The target, a carrier domain-containing protein from Ereboglobus: MSPQQPDTNPSEKLSRYEPEVREAYARYCETGDVDAVQIVIIAMVREHLPKPSDAPITDEQKLVEDLGYDSLAVAEVVFAIEDTFGLRIETSEIMQISTVGSLKEFIAKKLGPKNE

The starting design, an 81-residue minibinder: PSPAELEREKAKLAGMLEEYEKMPKIARTPKEKRALMQFIADTIGQMKYLIVEGGLPLKDQEMYWEMIRVYVKYYQEVEAQ

Structure prediction before any mutation:
């Protein structure tokens, strides 16, 4: 199977993010490095916090109960992820996502090479 | 929720959607901007409530999710004013 082809200019999509995040996205786009995707996901979760914070974000934290996401924030981060990675996330899939870790696992599965 | 409660919550959403259609989309003051943004966010919240708690067929859940996509764009447009 051919590697996933990026369909947009990665520097423009993530221009507001730190260089480390932009480099991780570029690495994913160039090589399909799914571990680099995890760096981008964490940065996007932080960017969409309803109450901005520099505190560490861990896989065990729940988006709503621990990070304070309301319905708008959940939708915004989900749609931002869709745009960044060229994905579509369905309602049945969203209902399974409650923690940062479950979000990361879900996105990795959507991008995973086994079902490409 | 009970069937009667679910129908009241669906009617609440229908009213919010109708009200939004009639509201001015350009705010003249910061107070009006915050109120418009809050109304859109509340409408998104009502749609998510129905998806999560409403026991709706998958097809209806998908319809509300697509409406949320549209309303998030509206929110962002108002925010950028």
């Amino acid at each position: 199977m051919s590697p996933q082809q990026p369909d947009t200019n990665p520097s423009e999509k993530l221009s507001r993010y730190e260089p480390e995040v932009r480099e991780a996205y570029a690495r994913y786009c160039e090589t399909g490095d799914v571990d680099a995707v995890q760096i981008v996901i964490i940065a996007m979760v932080r960017e969409h916090l309803p109450k901005p914070s520099d505190a560490p974000i861990t896989d065990e934290q729940k988006l709503v109960e621990d990070l304070g996401y309301d319905s708008l924030a959940v939708a915004e981060v989900v749609f931002a992820i869709e745009d960044t990675f060229g994905l579509r996330i369905e309602t049945s899939e969203i209902m399974q996502i409650s923690t940062v870790g479950s979000l990361k696992e879900f996105i990795a599965k959507k991008l995973g090479p086994k079902n490409e | 929720p009970s069937p009667a409660e679910l129908e009241r919550e669906k009617a609440k959403l229908a009213g919010m959607l109708e009200e939004y259609e009639k509201m001015p989309k350009i705010a003249r003051t910061p107070k009006e901007k915050r109120a418009l943004m809050q109304f859109i966010a509340d409408t998104i919240g009502q749609m998510k409530y129905l998806i999560v708690e409403g026991g709706l067929p998958l097809k209806d859940q998908e319809m509300y999710w697509e409406m949320i996509r549209v309303y998030v764009k509206y929110y962002q447009e108002v925010e950028a004013q």

The binder's second and third helices face a site running from target Ser71 to Met95. It has a hydrophobic stretch, including Leu72, Val78, Phe79 and Ile94, bordered by charged residues such as Glu76, Glu82 and Arg88. All structures and binding outcomes here are computed predictions, not laboratory measurements.

Each round changes the reference, the best design so far. Residues belong to the binder unless marked as the target's.

## Round 1: Two helices

What follows from I44Y+K48W+W65N? On helix 2, Ile44 touches target Ser71 and Leu72, and Lys48 touches that serine too. On helix 3, Trp65 covers target Ala75, Val78, Phe79, Thr91 and Ile94 and hydrogen-bonds to the target's Ile89 backbone.

The set is predicted to be severely damaging, with no reliable placement of the binder. Asparagine probably cannot cover so broad a surface, though the added bulk on helix 2 may also matter.

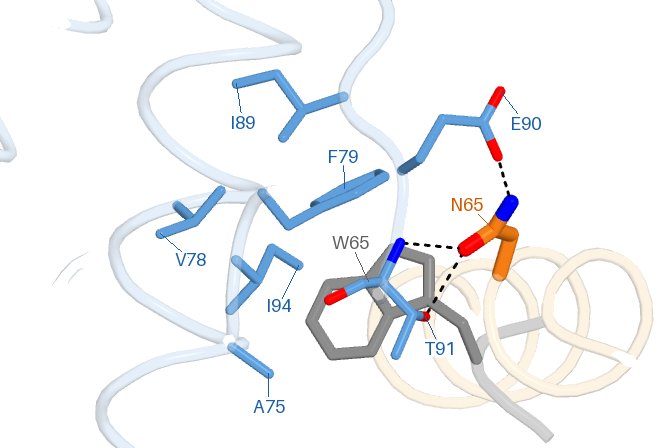
W65N near target Val78, Phe79, Thr91 and Ile94, with the old side chain gray, the new one orange and target residues blue. Dashes in these pictures mark polar contacts in a single prediction; a bond that most other predictions lack is treated as absent in the text.

## Round 2: Reversing a charge

How does E79R fare, given that Glu79 on helix 3 lies close to target Glu76?

It is predicted to be advantageous and joins the reference. Arg79 forms a salt bridge with that glutamate, probably turning repulsion into attraction.

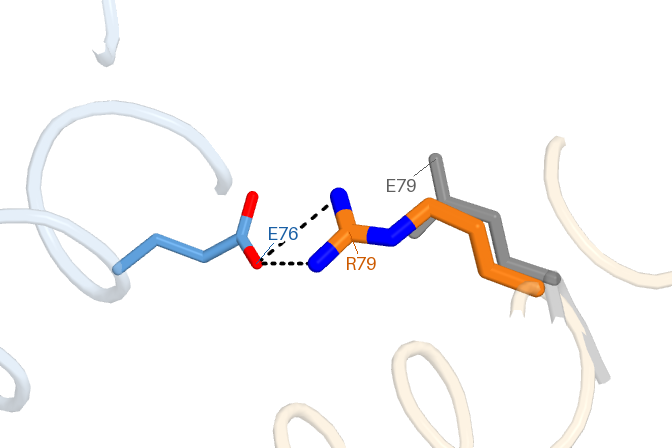
E79R beside target Glu76.

## Round 3: Serine and branched chains

What about K48S+W65I+I68L? Lys48 meets target Ser71, Trp65 spans the hydrophobic patch, and Ile68 on helix 3 rests against target Phe79.

Together they are predicted to be damaging. Ser48 only grazes target Ser71 and Ile65 keeps just target Thr91, which Leu58 now also touches. Leu68 reaches target Ala75 as well as Phe79. Losing the tryptophan's coverage is a plausible cause, but is not isolated.

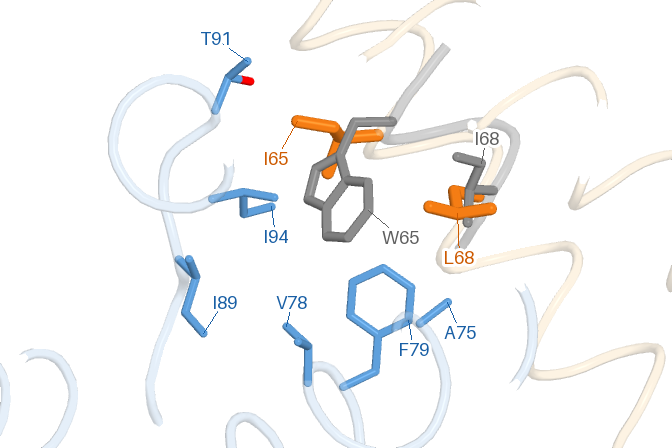
W65I and I68L near target Ala75, Val78, Phe79 and Thr91.

## Round 4: On and off the interface

What does L17E+E32Q+K48T bring? Leu17 on helix 1 and Glu32 on helix 2 make no lasting target contact, while Lys48 lies against target Ser71.

The prediction is advantageous, and all three changes enter the reference. Thr48 keeps the contact and adds a hydrogen bond to the serine, while Glu17 and Gln32 stay off the target. A short hydroxyl-bearing chain plausibly suits this spot, though the credit cannot be divided.

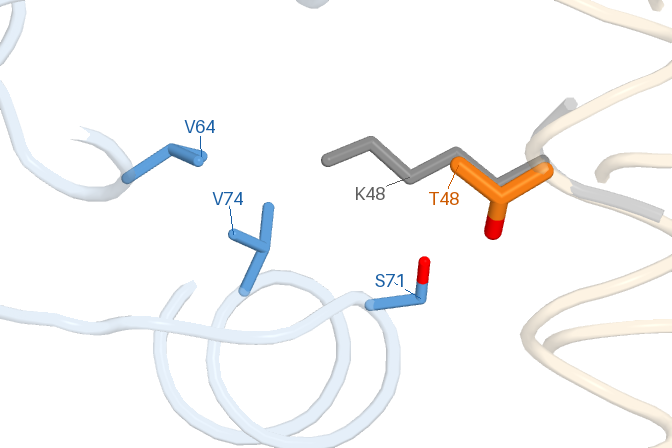
K48T with target Val64, Ser71 and Val74.

## Round 5: Positions 48, 68 and 69

How does the interface respond to T48H+I68L+R69D? Thr48 bonds to target Ser71, and Ile68 touches target Phe79. Arg69, on helix 3, lies against target Phe79 and the like-charged Arg88, forms a salt bridge with target Glu82 and hydrogen-bonds to the target's Ile89 backbone.

Severe damage is predicted, and no dependable complex emerges. An aspartate facing target Glu82 is a suspect, but the other changes may contribute.

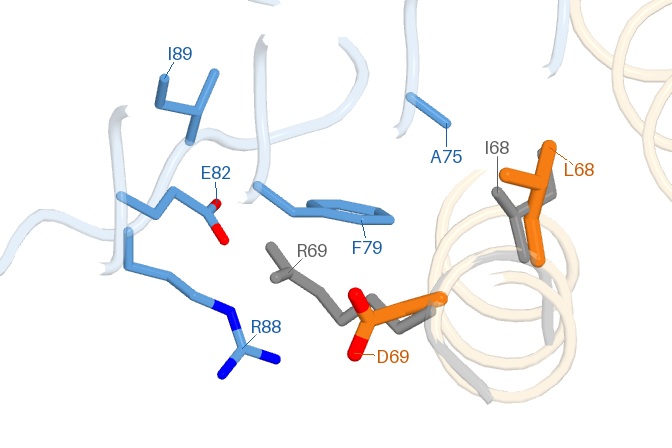
R69D and I68L laid onto the earlier pose, near target Phe79, Glu82 and Arg88.

## Round 6: Helix 1

Does E7A matter, when Glu7 has no persistent contact with the target?

It is predicted to be tolerated, with no clear effect, and is not kept. Ala7 also lies away from the interface, which probably explains this.

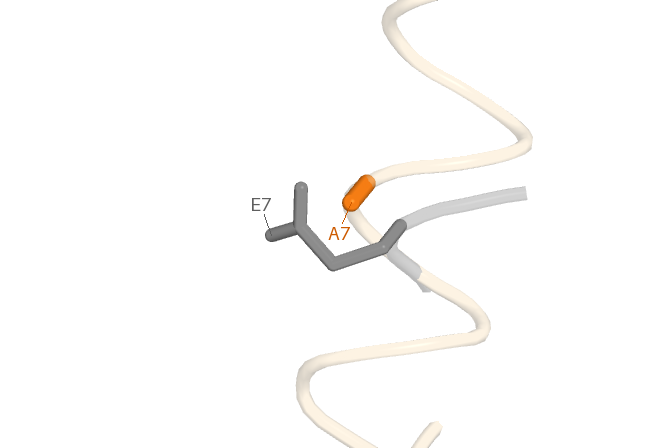
E7A, with no target residue close enough to be drawn.

## Round 7: A longer side chain

What happens with A41K, where Ala41 on helix 2 just brushes target Leu72?

This change is predicted to be tolerated, without gain, so Ala41 stays. Lys41 leans on target Leu72 and forms a salt bridge with target Asp70, while Trp65 picks up target Ala75. These contacts do not explain the flat result; perhaps ordering a flexible lysine offsets their benefit.

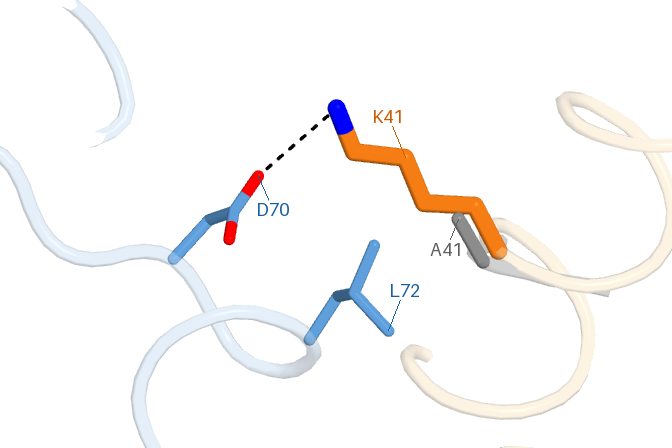
A41K beside target Asp70 and Leu72.

## Round 8: One carbon fewer

How does I44V affect a position that touches target Ser71 and Leu72?

Valine is predicted to be tolerated, about level with isoleucine, and the reference is unchanged. Both contacts survive, suggesting that either branched hydrophobic chain is enough.

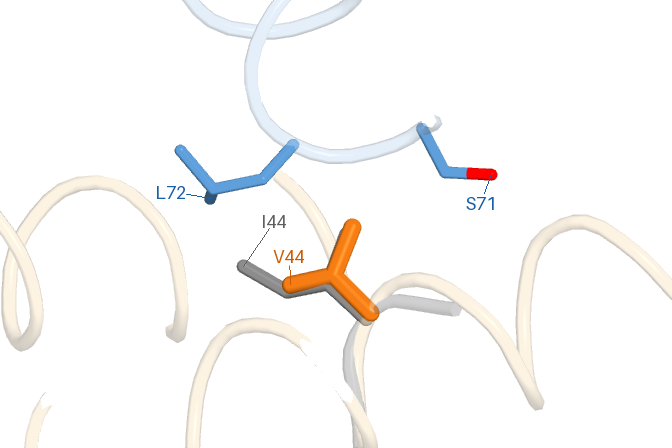
I44V against target Ser71 and Leu72.

## Round 9: Redistributing charge

What comes of A41V+V72D+R79F? Ala41 skims target Leu72, Val72 on helix 3 touches target Phe79, and Arg79 pairs with target Glu76.

The combination is predicted to be highly damaging, leaving the binder's position uncertain. Pressing an acid against an aromatic ring and removing the salt bridge could each be costly.

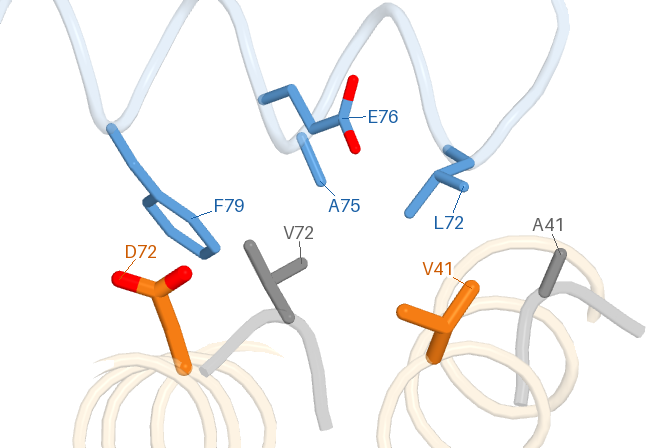
V72D and A41V near target Leu72, Ala75, Glu76 and Phe79.

## Round 10: Removing polar groups

Where does W65F+Y75F+Q76V lead? Trp65 covers the hydrophobic patch and bonds to the target backbone. Farther along helix 3, Tyr75 touches target Leu72 and Gln76 hydrogen-bonds to target Glu76.

Heavy damage is predicted, with no trustworthy binding arrangement. All three replacements lack hydrogen-bonding side chains, so hydrophobic character alone may not suffice.

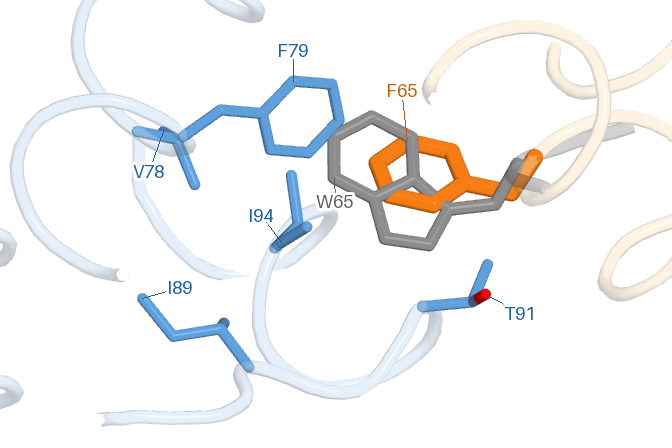
W65F near target Val78, Phe79, Ile89, Thr91 and Ile94.

## Round 11: Around target Leu72

What is the effect of I44R+Y75F+R79L? Ile44 and Tyr75 both touch target Leu72, and Arg79 bridges to target Glu76.

These changes are predicted to be strongly damaging, and the model cannot dock the binder with confidence. A long charged chain beside the leucine and a lost salt bridge are possible reasons; the tyrosine hydroxyl's role remains open.

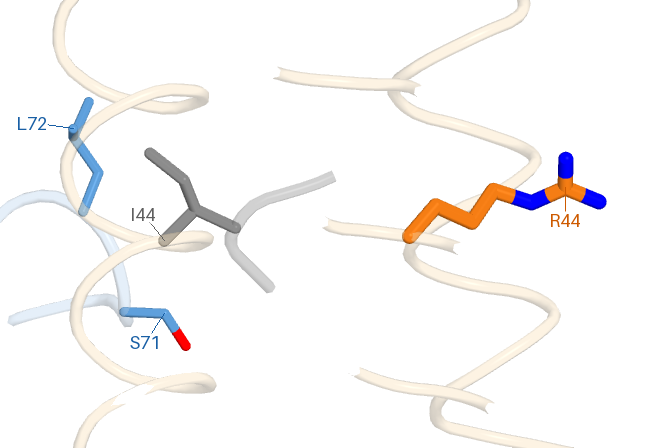
I44R laid onto the earlier pose, beside target Ser71 and Leu72.

## Round 12: Ring to branched chain

What does Y75L do to the spot where Tyr75 meets target Leu72?

Even alone, it is predicted to be severely damaging. Leu75 still touches that leucine and Trp65 gains target Ala75, but Ile44 loses target Ser71 and Leu72, and Gln76 loses its hydrogen bond. The tyrosine seems to hold its neighbors in position.

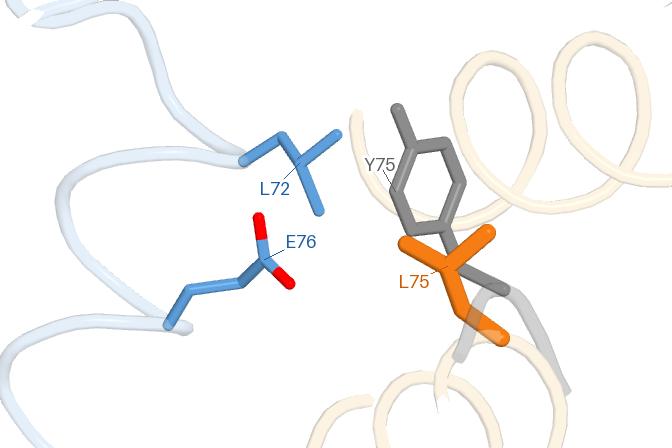
Y75L near target Leu72 and Glu76.

## Round 13: Aspartate by itself

How does R69D fare alone, replacing the arginine that links target Phe79, Glu82, Arg88 and Ile89?

Again the predicted damage is severe, with no credible placement. Aspartate is probably too short for those contacts and repelled by target Glu82. This change could by itself account for round 5.

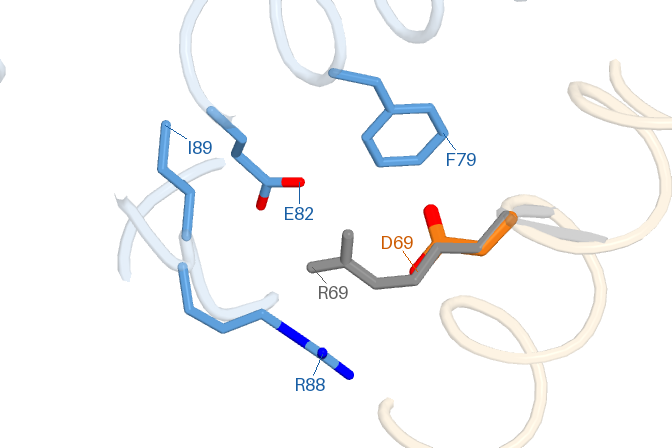
R69D laid onto the earlier pose, near target Phe79, Glu82, Arg88 and Ile89.

## Round 14: Similar side chains

What results from I51V+E62D+W65Y? Ile51 on helix 2 grazes target Met95, Glu62 on helix 3 sits near the like-charged target Glu90, and Trp65 covers the patch.

The trio is predicted to be damaging. Val51 brushes target Thr91 and Met95, and Asp62 hydrogen-bonds to that threonine. Tyr65 keeps the backbone bond and most contacts but misses target Val78, so the smaller ring may be responsible.

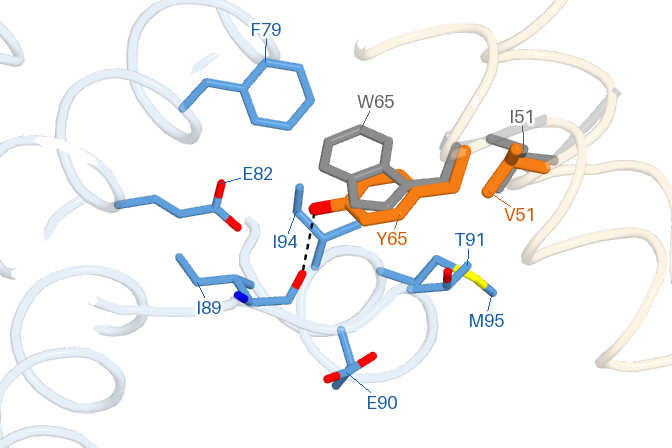
W65Y and I51V near target Phe79, Ile89, Thr91, Ile94 and Met95.

## Round 15: Along helix 3

How about I68M+Y75V+R79Y, at positions touching target Phe79, Leu72 and Glu76 respectively?

The prediction is highly damaging, with no well-defined complex. Tyr75 and the Arg79 salt bridge disappear together, which could explain it without implicating methionine.

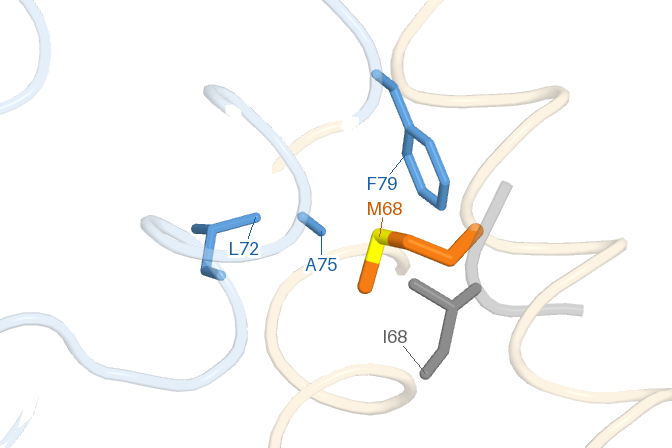
I68M near target Leu72, Ala75 and Phe79.

## Round 16: Moving an arginine

What does R69I+Y75I+Q76R produce? Arg69 engages target Glu82 and its surroundings, Tyr75 touches target Leu72, and Gln76 bonds to target Glu76.

It is predicted to be severely damaging, and the binder docks differently. Ile69 has no lasting contact, Ile75 moves to target Phe79, and Arg76, two turns along the helix, takes over Arg69's contacts. That pocket appears to favor arginine, but filling it this way probably pulls the rest out of register.

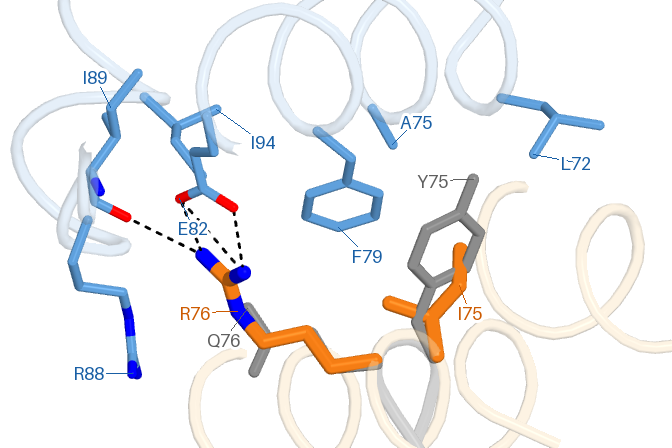
Q76R and Y75I near target Phe79, Glu82, Arg88 and Ile89, with the old binder laid onto the new pose.

## Round 17: An aromatic at 69

What changes when R69Y puts a ring in place of the arginine between target Phe79 and Glu82?

Tyrosine is predicted to be damaging, though less so than aspartate. The binder shifts, and Tyr69 touches target Ala75, Phe79 and Thr91. Glu62 gains target Ser92 and Met95, Trp65 trades target Val78 for Ser71, and Ile44 loses its contacts. Packing apparently cannot replace the salt bridge and backbone bond.

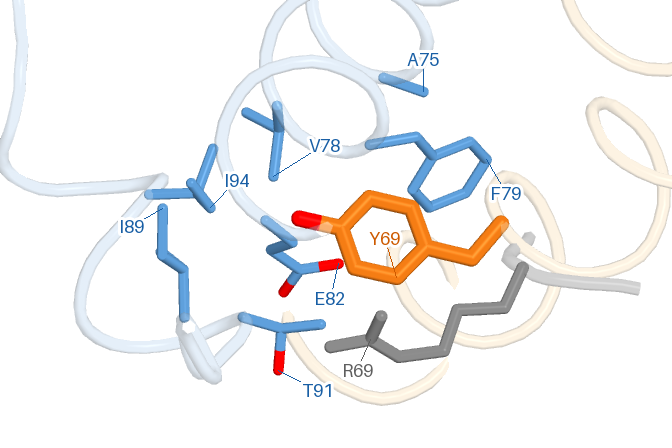
R69Y near target Ala75, Phe79, Glu82 and Thr91.

## Round 18: Polar replacements

What is the outcome of V52T+R69Q+Q76K? Val52 on helix 2 lightly touches target Met95, Arg69 pairs with target Glu82, and Gln76 bonds to target Glu76.

Severe damage is predicted, with no convincing placement. Glutamine lacks arginine's charge and reach, a likely cause given the single changes at 69.

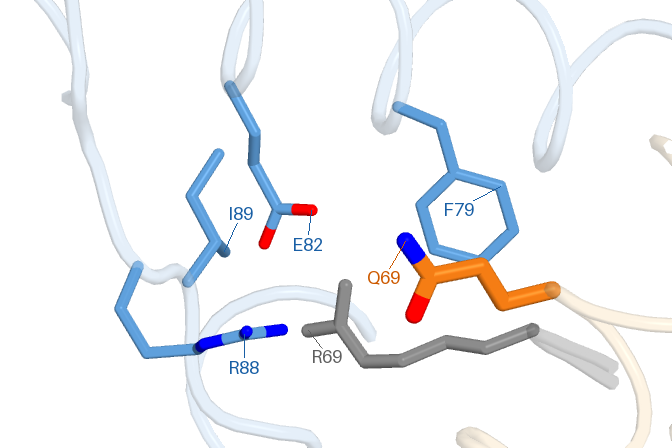
R69Q near target Phe79, Glu82, Arg88 and Ile89.

## What the predictions favor

The best design comes from round 4 and carries L17E+E32Q+K48T+E79R: PSPAELEREKAKLAGMEEEYEKMPKIARTPKQKRALMQFIADTIGQMTYLIVEGGLPLKDQEMYWEMIRVYVKYYQEVRAQ

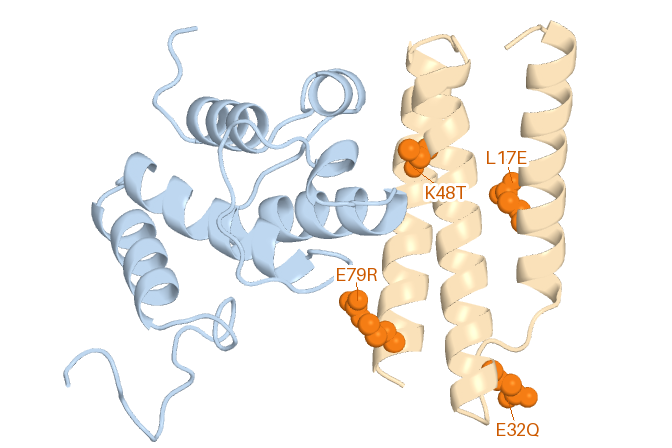
The final complex, with the target pale blue, the binder pale orange and side chains that differ from the start as orange spheres.

This design is predicted to bind far better than the start, with a confidently modelled interface carried mainly by helix 3. The predictions favor Arg69 reaching target Glu82 and the Ile89 backbone, Tyr75 against target Leu72, and a positive Arg79 facing target Glu76. Single changes support each of these.

Evidence from combined changes also favors tryptophan at 65 over the hydrophobic patch, hydrophobic chains at 68 and 72 against target Phe79, Gln76 bonding to target Glu76, and Thr48 bonding to target Ser71. Position 44 accepts isoleucine or valine.

Avoid acids facing target Glu76 or Glu82, smaller side chains at 65 or 75, and moving the arginine away from 69. An extra contact, like the salt bridge from Lys41, need not improve predicted binding.